Researcher: The site on this Methylobacteriaceae histidine kinase sets an arginine-rich helix beside a strand and hydrophobic side chains, so a binder faces charge, backbone and nonpolar surface together. How does an antibody Fv cope?

The target is: MVSAPPIYVVDDDPAVLHSTRFLFESEGHRVETFASGFELLSAFPGPCPLCVLLDHVMPGMDGLEVCQRLRDIDARVPVILITGHPNPRIRTRAREAGVPLIDKPLAFEALVDYLAAGHTAPAFRGST

The starting Fv is: VH: QITLKESGPTLVKPTQTLTLTCTFSGFPTNVPDVEDSWIRQPPGKALEWLASIEWFDGKDYNPSLKSRLTVTKDTSKNQVVLTMTNMDPVDTATYYCARLEPVMDDYWGQGTLVTVSS VL: DIQMTQSPSSLSTSVGDRVTITCRASQDIYDWLAWYQQKPGKAPKLLIYDDDKLQSGVASRFSGSGSGTDFTFTISSLQPEDVATYFCQQEDDYPVTFGQGTKLEIK

Predicted starting complex, target first:
């Protein structure tokens, strides 16, 4: 049988990568983890994941910049931003970019339920 | 097209809890980027943001009112609910619900006047 | 909290005139400012977002400019249907806050 595409998880905190992998693998998902936006981008061009769970606050390159660069490489890749420090600016910027935003940590269980229901995050819906 | 309607009591006594419901019509059931907000306007005064809730249950509250506010949603009914405890006459205002969509469409309900008096 | 101060509080002018309303933020909000129109008994209507971007379906006579702490809203040629209260909103930080408004009337 052909297995479902993996979930990509991007976070600079190794403990978050570990706990997130454990959570999604326990729900039957394949998971690949990346410690930075640069690591993620180096996997592209490549097979399209089920989605990219992308932490916004990271050293060097934030999640929205990663989203823009990824869109320039492959606009089909579904991205969900994750933030531990929501503010109206990040909510607006994510909405304008057409990228769903989820709050840490409460959002992870809602996300698992969302993905289990067969929803996919919209890839880069924009104003075109 | 999306329309919003606020419903709930129009007269509340001091110390009571206000519960307001915003009902969405024409809303697509699978738009994950929306943000729903409650905003009030006391007569003759500026708008005041109360709370917001997002598709993935992200919630933000006005810090000055946070201990009195709860926002929830029921996606099966296309509803967002605001609860505000310990009402006082200074809370008399028109209460609006609003929705922001990914393409910066801004939709508001007609508003409901809530009067708080003995 | 970020305070938004509008000026003038009211304005009376003639059809066809240029209207200018200003909004000052108590701290740098960059370009995180919106302008709304509210007619009596109606909900607010978004006109301008991100300082200078026109909302879909809004007439081109409306515009915004500025950055940082000082912002300007302009109606290039006032029309009768533009009689309303106009106010700014900042979206830089919580709580989201609004200006007190400017009542615009026609002579």
């Amino acid at each position: 049988m052909v297995s479902a595409p993996p979930i990509y998880v991007v976070d600079d905190d190794p403990a978050v990568l570990h706990s997130t992998r454990f959570l999604f693998e326990s729900e039957g998902h394949r998971v690949e983890t990346f410690a930075s936006g640069f690591e993620l981008l180096s996997a592209f061009p490549g097979p399209c994941p089920l989605c990219v769970l992308l932490d916004h606050v990271m050293p060097g390159m934030d999640g929205l910049e990663v989203c823009q660069r990824l869109r320039d490489i492959d606009a089909r890749v579904p991205v969900i931003l994750i933030t531990g420090h929501p503010n109206p600016r990040i909510r607006t910027r994510a909405r304008e970019a057409g990228v769903p935003l989820i709050d840490k940590p409460l959002a992870f269980e809602a996300l698992v339920d969302y993905l289990a229901a067969g929803h996919t995050a919209p890839a880069f819906r924009g104003s075109t | 097209q999306i329309t919003l309607k606020e419903s709930g009591p129009t007269l509340v006594k001091p110390t009571q809890t206000l519960t307001l419901t915003c009902t969405f019509s024409g809303f697509p059931t699978n738009v994950p980027d929306v943000e729903d907000s409650w905003i009030r306007q006391p007569p003759g005064k500026a708008l005041e943001w109360l709370a917001s809730i997002e598709w993935f249950d992200g919630k933000d509250y006005n810090p000055s009112l946070k201990s009195r506010l709860t926002v929830t949603k029921d996606t099966s009914k296309n509803q967002v609910v605001l609860t505000m405890t310990n009402m006082d006459p200074v809370d008399t205002a028109t209460y609006y619900c609003a929705r922001l969509e990914p393409v910066m469409d801004d939709y508001w309900g007609q508003g409901t006047l809530v009067t708080v008096s003995s | 909290d970020i305070q938004m101060t509008q000026s003038p509080s009211s304005l009376s002018t003639s059809v066809g005139d240029r209207v200018t309303i200003t909004c000052r933020a108590s701290q740098d909000i960059y370009d995180w400012l919106a302008w709304y129109q509210q007619k009596p008994g109606k909900a607010p209507k978004l006109l301008i977002y991100d300082d200078d971007k026109l909302q879909s379906g809004v007439a081109s006579r409306f515009s915004g400019s500025g950055s940082g702490t000082d912002f300007t809203f302009t109606i290039s040629s006032l029309q009768p249907e533009d009689v309303a209260t106009y106010f700014c909103q900042q979206e830089d930080d919580y709580p989201v806050t609004f200006g007190q408004g400017t009542k615009l009337e026609i002579k």

Modeller: Every structure and binding outcome here is computed, not measured. Numbering is sequential along each chain, not by an antibody scheme. Binder residues carry VH or VL, and all others are the target's. Each design is compared with the template, the best so far.

Researcher: VH Leu100 rests against Arg95, and VL Glu91 grazes Pro88, Arg89 and Thr92. Is the binder worse after VH L100E and VL E91H?

Modeller: No, it is predicted to bind about the same, so the template stays. VH Glu100 adds a salt bridge to Arg95, while VL His91 meets Pro88 and hydrogen-bonds to Thr92, without evident net benefit.

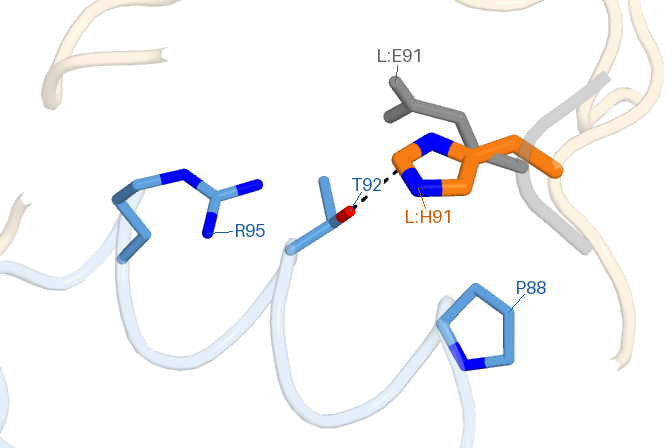
VL E91H near target Pro88, Thr92 and Arg95, with the old side chain gray, the new orange and the target blue. Dashes in these pictures mark polar contacts in a single prediction; a bond that most other predictions lack is treated as absent in the text.

Researcher: If VL E91D alone shortened that lightly touching glutamate, would binding suffer?

Modeller: Yes, predicted binding suffers severely. The complex has no reliable pose, so contacts cannot explain why.

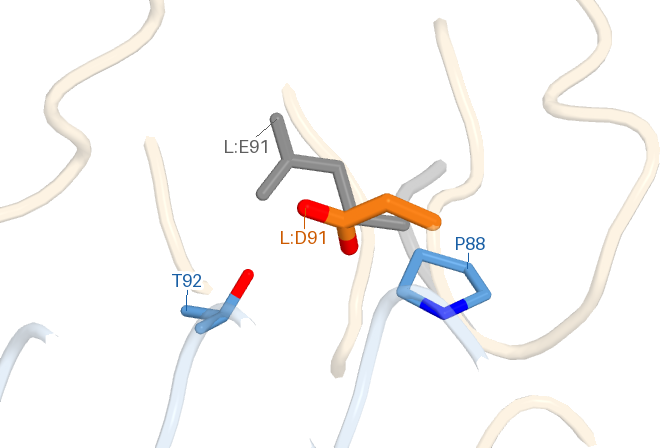
VL E91D beside target Pro88 and Thr92.

Researcher: VH Glu54 lies against Arg91 and forms a salt bridge with it. With VH E54H, is the complex more or less stable?

Modeller: More stable in the prediction, and this becomes the template. VH His54 keeps the packing and hydrogen-bonds to Arg91, while VH Pro32 and VH Trp55 gain contact with Pro100. Since VH Asp60 already pairs with Arg91, a neutral partner may suit better than a second acid.

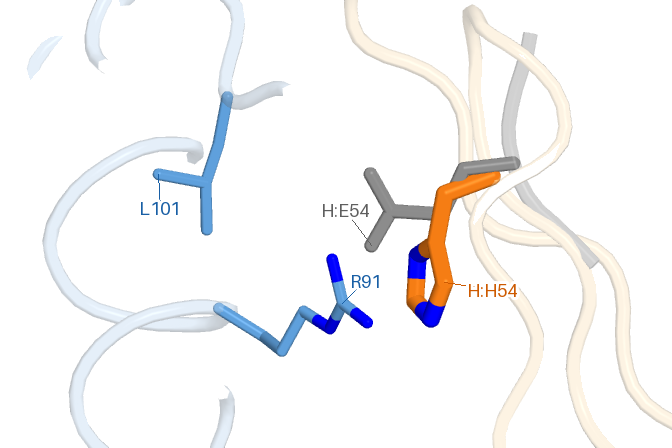
VH E54H with target Arg91 and Leu101.

Researcher: How would VH H54D with VH M104Y fare, replacing that histidine on Arg91 and a methionine against Glu96?

Modeller: Likely far worse than the template, with no dependable pose predicted. Returning an acid to VH 54 may contribute, but the two effects cannot be separated.

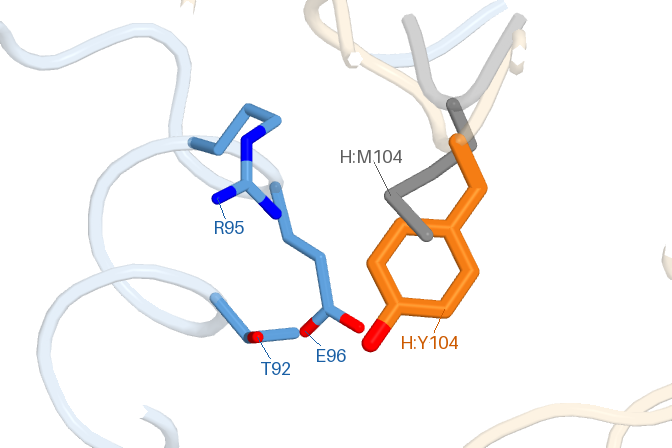
VH M104Y near target Thr92, Arg95 and Glu96.

Researcher: VH Gly58 only brushes Asp103. Is the binder worse after VH G58K?

Modeller: Yes, it is predicted to bind much worse. The lysine forms a salt bridge with Asp103 but sits near Arg91, which loses its hydrogen bond to VH His54. Repulsion and that lost bond probably outweigh the new pairing.

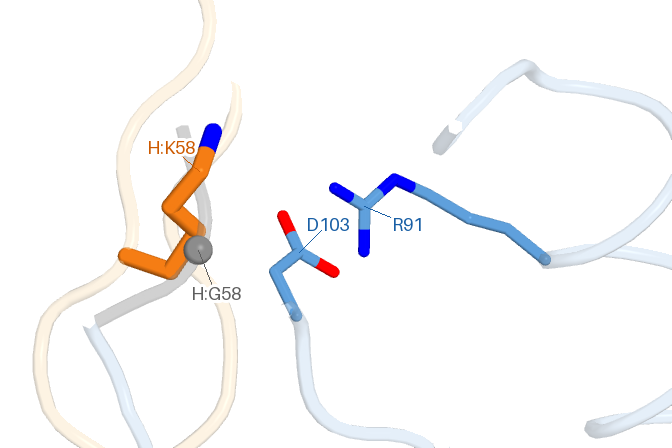
VH G58K with target Arg91 and Asp103.

Researcher: If VH L100E alone replaced the leucine against Arg95, would binding suffer?

Modeller: No, it is expected to hold steady, and the template keeps leucine. Glutamate retains the packing and adds a salt bridge, whose benefit may just repay the cost of stripping water from the charges.

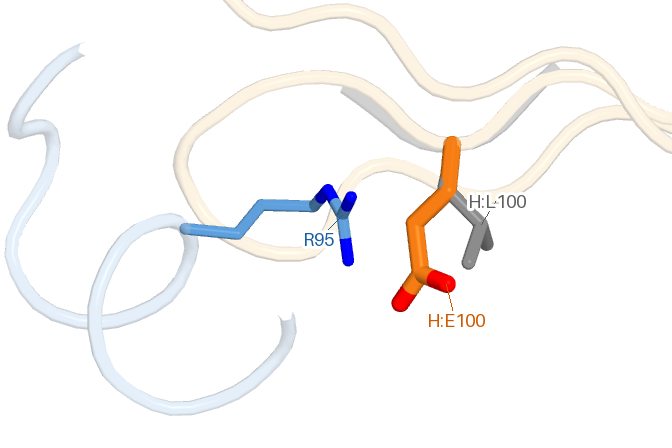
VH L100E beside target Arg95.

Researcher: In this template, VH Asp33 contacts Pro100 and pairs with Arg125, while VL Glu91 still skims Pro88, Arg89 and Thr92. Do VH D33N and VL E91L make the complex more or less stable?

Modeller: More stable, as modelled, and both carry forward. VH Asn33 hydrogen-bonds to the backbone of Val99 and Leu101, and through its own backbone to Arg95. VL Leu91 makes little contact, and VL Asp50 gains a salt bridge to Arg93. An amide can donate hydrogen bonds that a carboxylate cannot, which may help, though neither substitution is isolated.

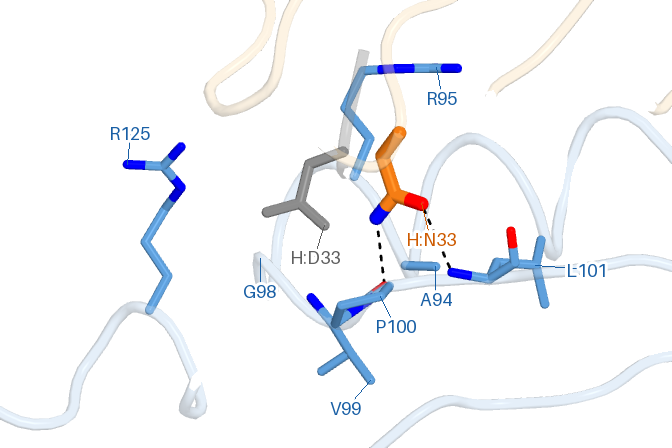
VH D33N among target Arg95, Val99, Pro100, Leu101 and Arg125.

Researcher: VL Tyr94 lies on Asn87 and Pro88 and hydrogen-bonds to Arg91. How would VL Y94K fare together with VH N33I, which replaces that backbone-binding asparagine?

Modeller: Likely far worse, and the prediction yields no trustworthy pose. Isoleucine lacks the amide, and lysine brings positive charge toward arginines, so either could be responsible.

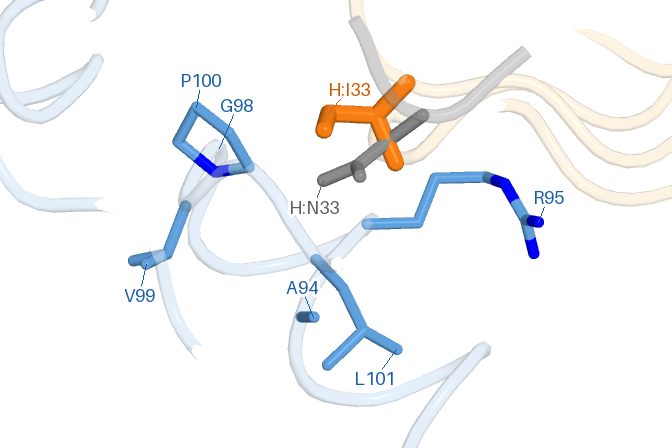
VH N33I laid onto the earlier design's pose, with target Arg95, Val99, Pro100 and Leu101.

Researcher: VH Glu35 forms a salt bridge with Arg95, which VH Pro102 hardly reaches. Is the binder worse after VH E35Y and VH P102D?

Modeller: Yes, computed binding is far worse. VH Tyr35 leans on Arg91 instead, and VH Asp102 only grazes Arg95 and Gly98. Losing the salt bridge is a plausible cause, despite new backbone hydrogen bonds to Arg95, but losing proline's rigidity may also matter.

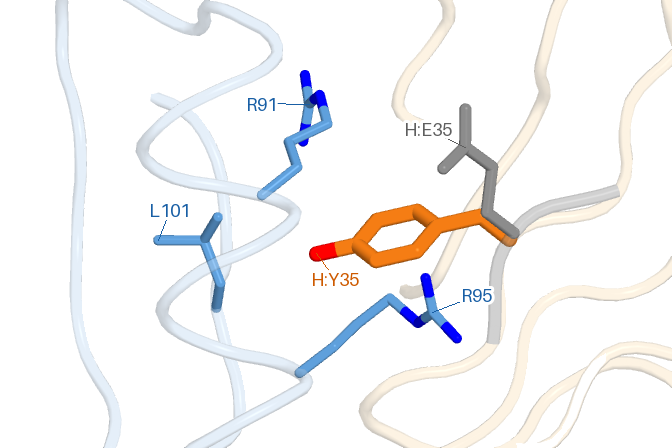
VH E35Y with target Arg91, Arg95 and Leu101.

Researcher: VH Trp55 sits against Pro100, and VH Lys59 just reaches Asp103. Would binding suffer with VH W55F and VH K59Y?

Modeller: Yes, it is predicted to suffer. VH Phe55 still meets Pro100, and VH Tyr59 scarcely contacts Arg91 and Asp103. These contacts offer no clear cause.

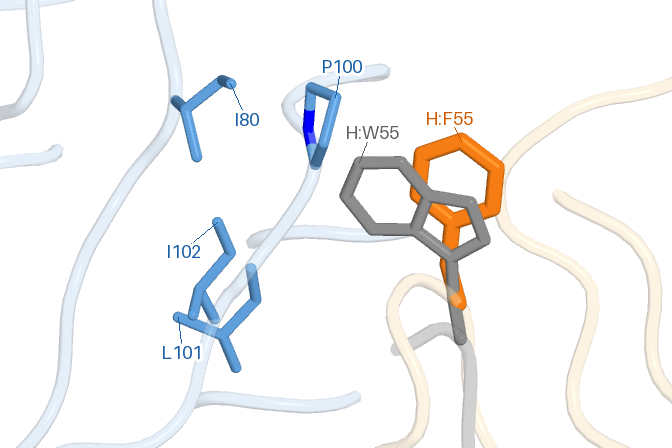
VH W55F near target Ile80, Pro100, Leu101 and Ile102.

Researcher: If VH P102L replaces the proline at the edge of Arg95, is the complex more or less stable?

Modeller: About equally stable by prediction, so proline stays. Leucine makes fuller contact with Arg95, apparently adding too little to matter.

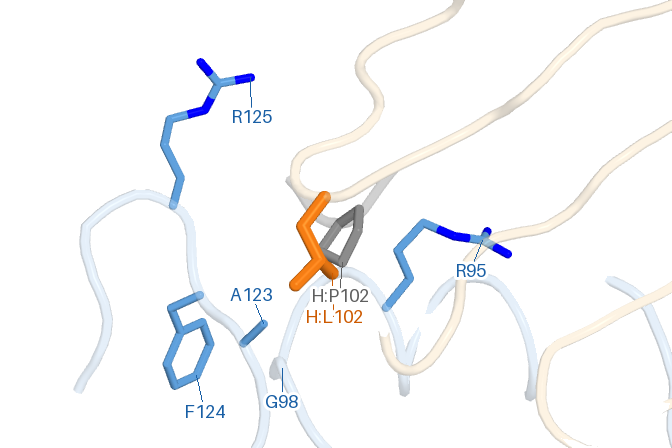
VH P102L near target Arg95, Gly98 and Phe124.

Researcher: VH Pro32 contacts Pro100 and Pro122, and VH Trp55 shares Pro100. How would VH P32W with VH W55L fare?

Modeller: Its expected binding is on par with the template, which stays. Both new residues keep those contacts, though VH Phe56 loses Ala110 and Leu111. This patch may accept varied nonpolar shapes, or the substitutions may offset each other.

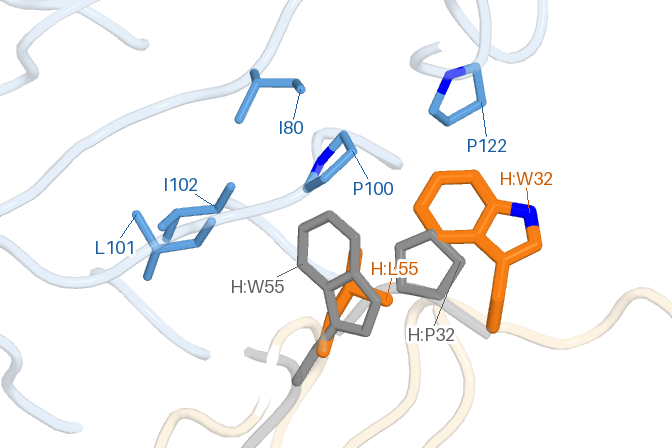
VH W55L and VH P32W with target Pro100, Ile102 and Pro122.

Researcher: Is the binder worse after VH K59N alone, given that the lysine only brushes Asp103?

Modeller: Yes, modelled binding is worse. The asparagine has only a marginal contact with Arg91. Both designs that remove this lysine fall behind, so its longer-range attraction to Asp103 may be useful.

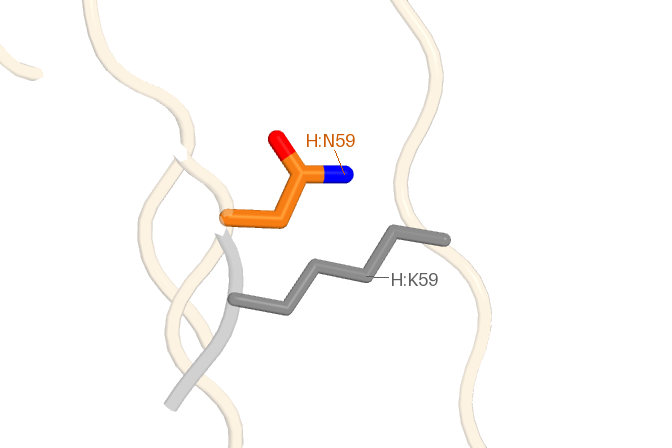
VH K59N, with no target residue close enough to draw.

Researcher: VH Val103 grazes Arg95, and VL Asp51 has no consistent target contact. Would binding suffer with VH V103P and VL D51A?

Modeller: No, predicted binding actually improves, and both join the template. VH Pro103 only skims Arg95 and Glu96, and VL Ala51 still lacks a steady contact, so direct contacts do not explain the gain. Proline may stiffen the loop, or removing the acid may help.

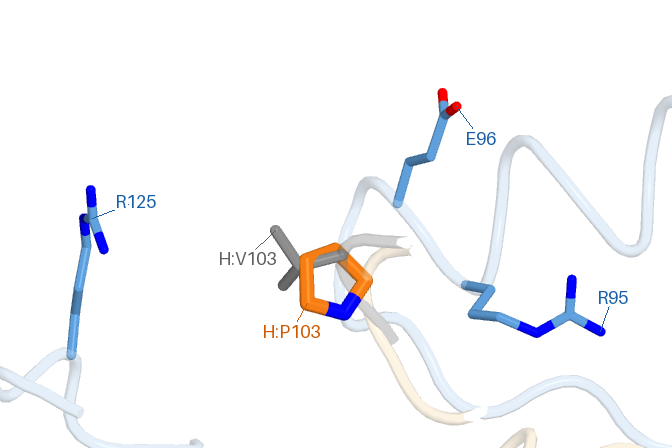
VH V103P near target Arg95, Glu96 and Arg125.

Researcher: VH Asn33 now hydrogen-bonds to the backbone of Ala94, Val99 and Leu101, while VH Phe56 nestles against Ile102, Ala110, Leu111 and Tyr114. With VH N33D and VH F56Y, is the complex more or less stable?

Modeller: Less stable, as computed. Of those three backbone partners, VH Asp33 keeps only Leu101. VH Tyr56 hydrogen-bonds to Arg91 and Asp103 and still meets Ile102, but leaves Ala110, Leu111 and Tyr114. Either the lost bonds or the lost nonpolar packing could account for it.

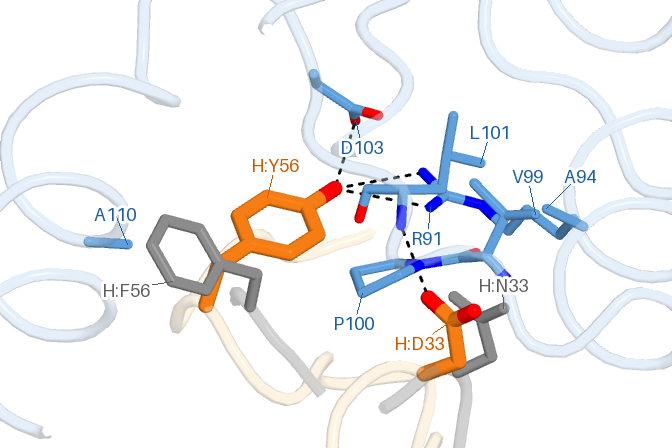
VH N33D and VH F56Y with target Arg91, Ala94, Val99, Leu101, Asp103 and Ala110.

Researcher: Which design is best overall?

Modeller: The one carrying VH D33N, E54H and V103P with VL D51A and E91L. It is predicted to bind far better than the start, with a confidently modelled interface.

Its sequence is: VH: QITLKESGPTLVKPTQTLTLTCTFSGFPTNVPNVEDSWIRQPPGKALEWLASIHWFDGKDYNPSLKSRLTVTKDTSKNQVVLTMTNMDPVDTATYYCARLEPPMDDYWGQGTLVTVSS VL: DIQMTQSPSSLSTSVGDRVTITCRASQDIYDWLAWYQQKPGKAPKLLIYDADKLQSGVASRFSGSGSGTDFTFTISSLQPEDVATYFCQQLDDYPVTFGQGTKLEIK

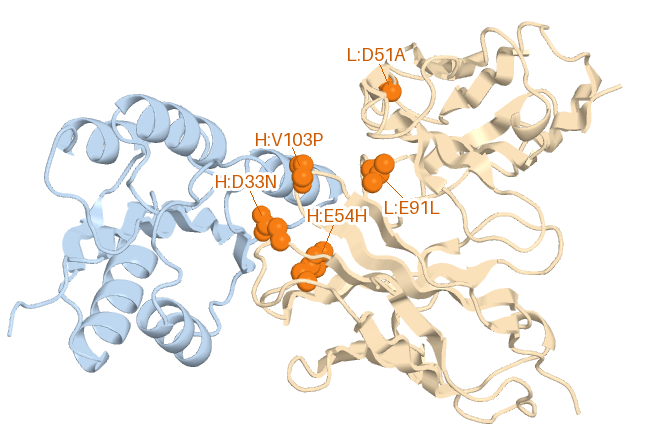
The whole final complex, with the target pale blue, the binder pale orange and side chains that differ from the start as orange spheres.

Researcher: What does this target want from a binder?

Modeller: The predictions favor an interface with acids facing the helix's arginines: VH Glu35 at Arg95, VH Asp60 at Arg91, VL Asp92 at Arg89, and VL Asp31 and VL Asp50 at Arg93. Alongside these, they favor neutral hydrogen-bonding groups, with VH His54 on Arg91 and probably VH Asn33 on the backbone around Val99. Aromatic rings supply much of the packing, with VH Trp55 and VH Phe56 around Ile102 and Tyr114, VL Trp32 along the helix and VL Tyr94 at its start. VH Pro103, VL Ala51 and VL Leu91 belong to the favored design, though each is supported only as part of a pair.

The predictions argue against lysine at VH 58, aspartate at VL 91 and giving up VH Lys59. They also give no reason to add salt bridges for their own sake: a new charge is expected to help only if it repays its desolvation and leaves neighbouring contacts intact.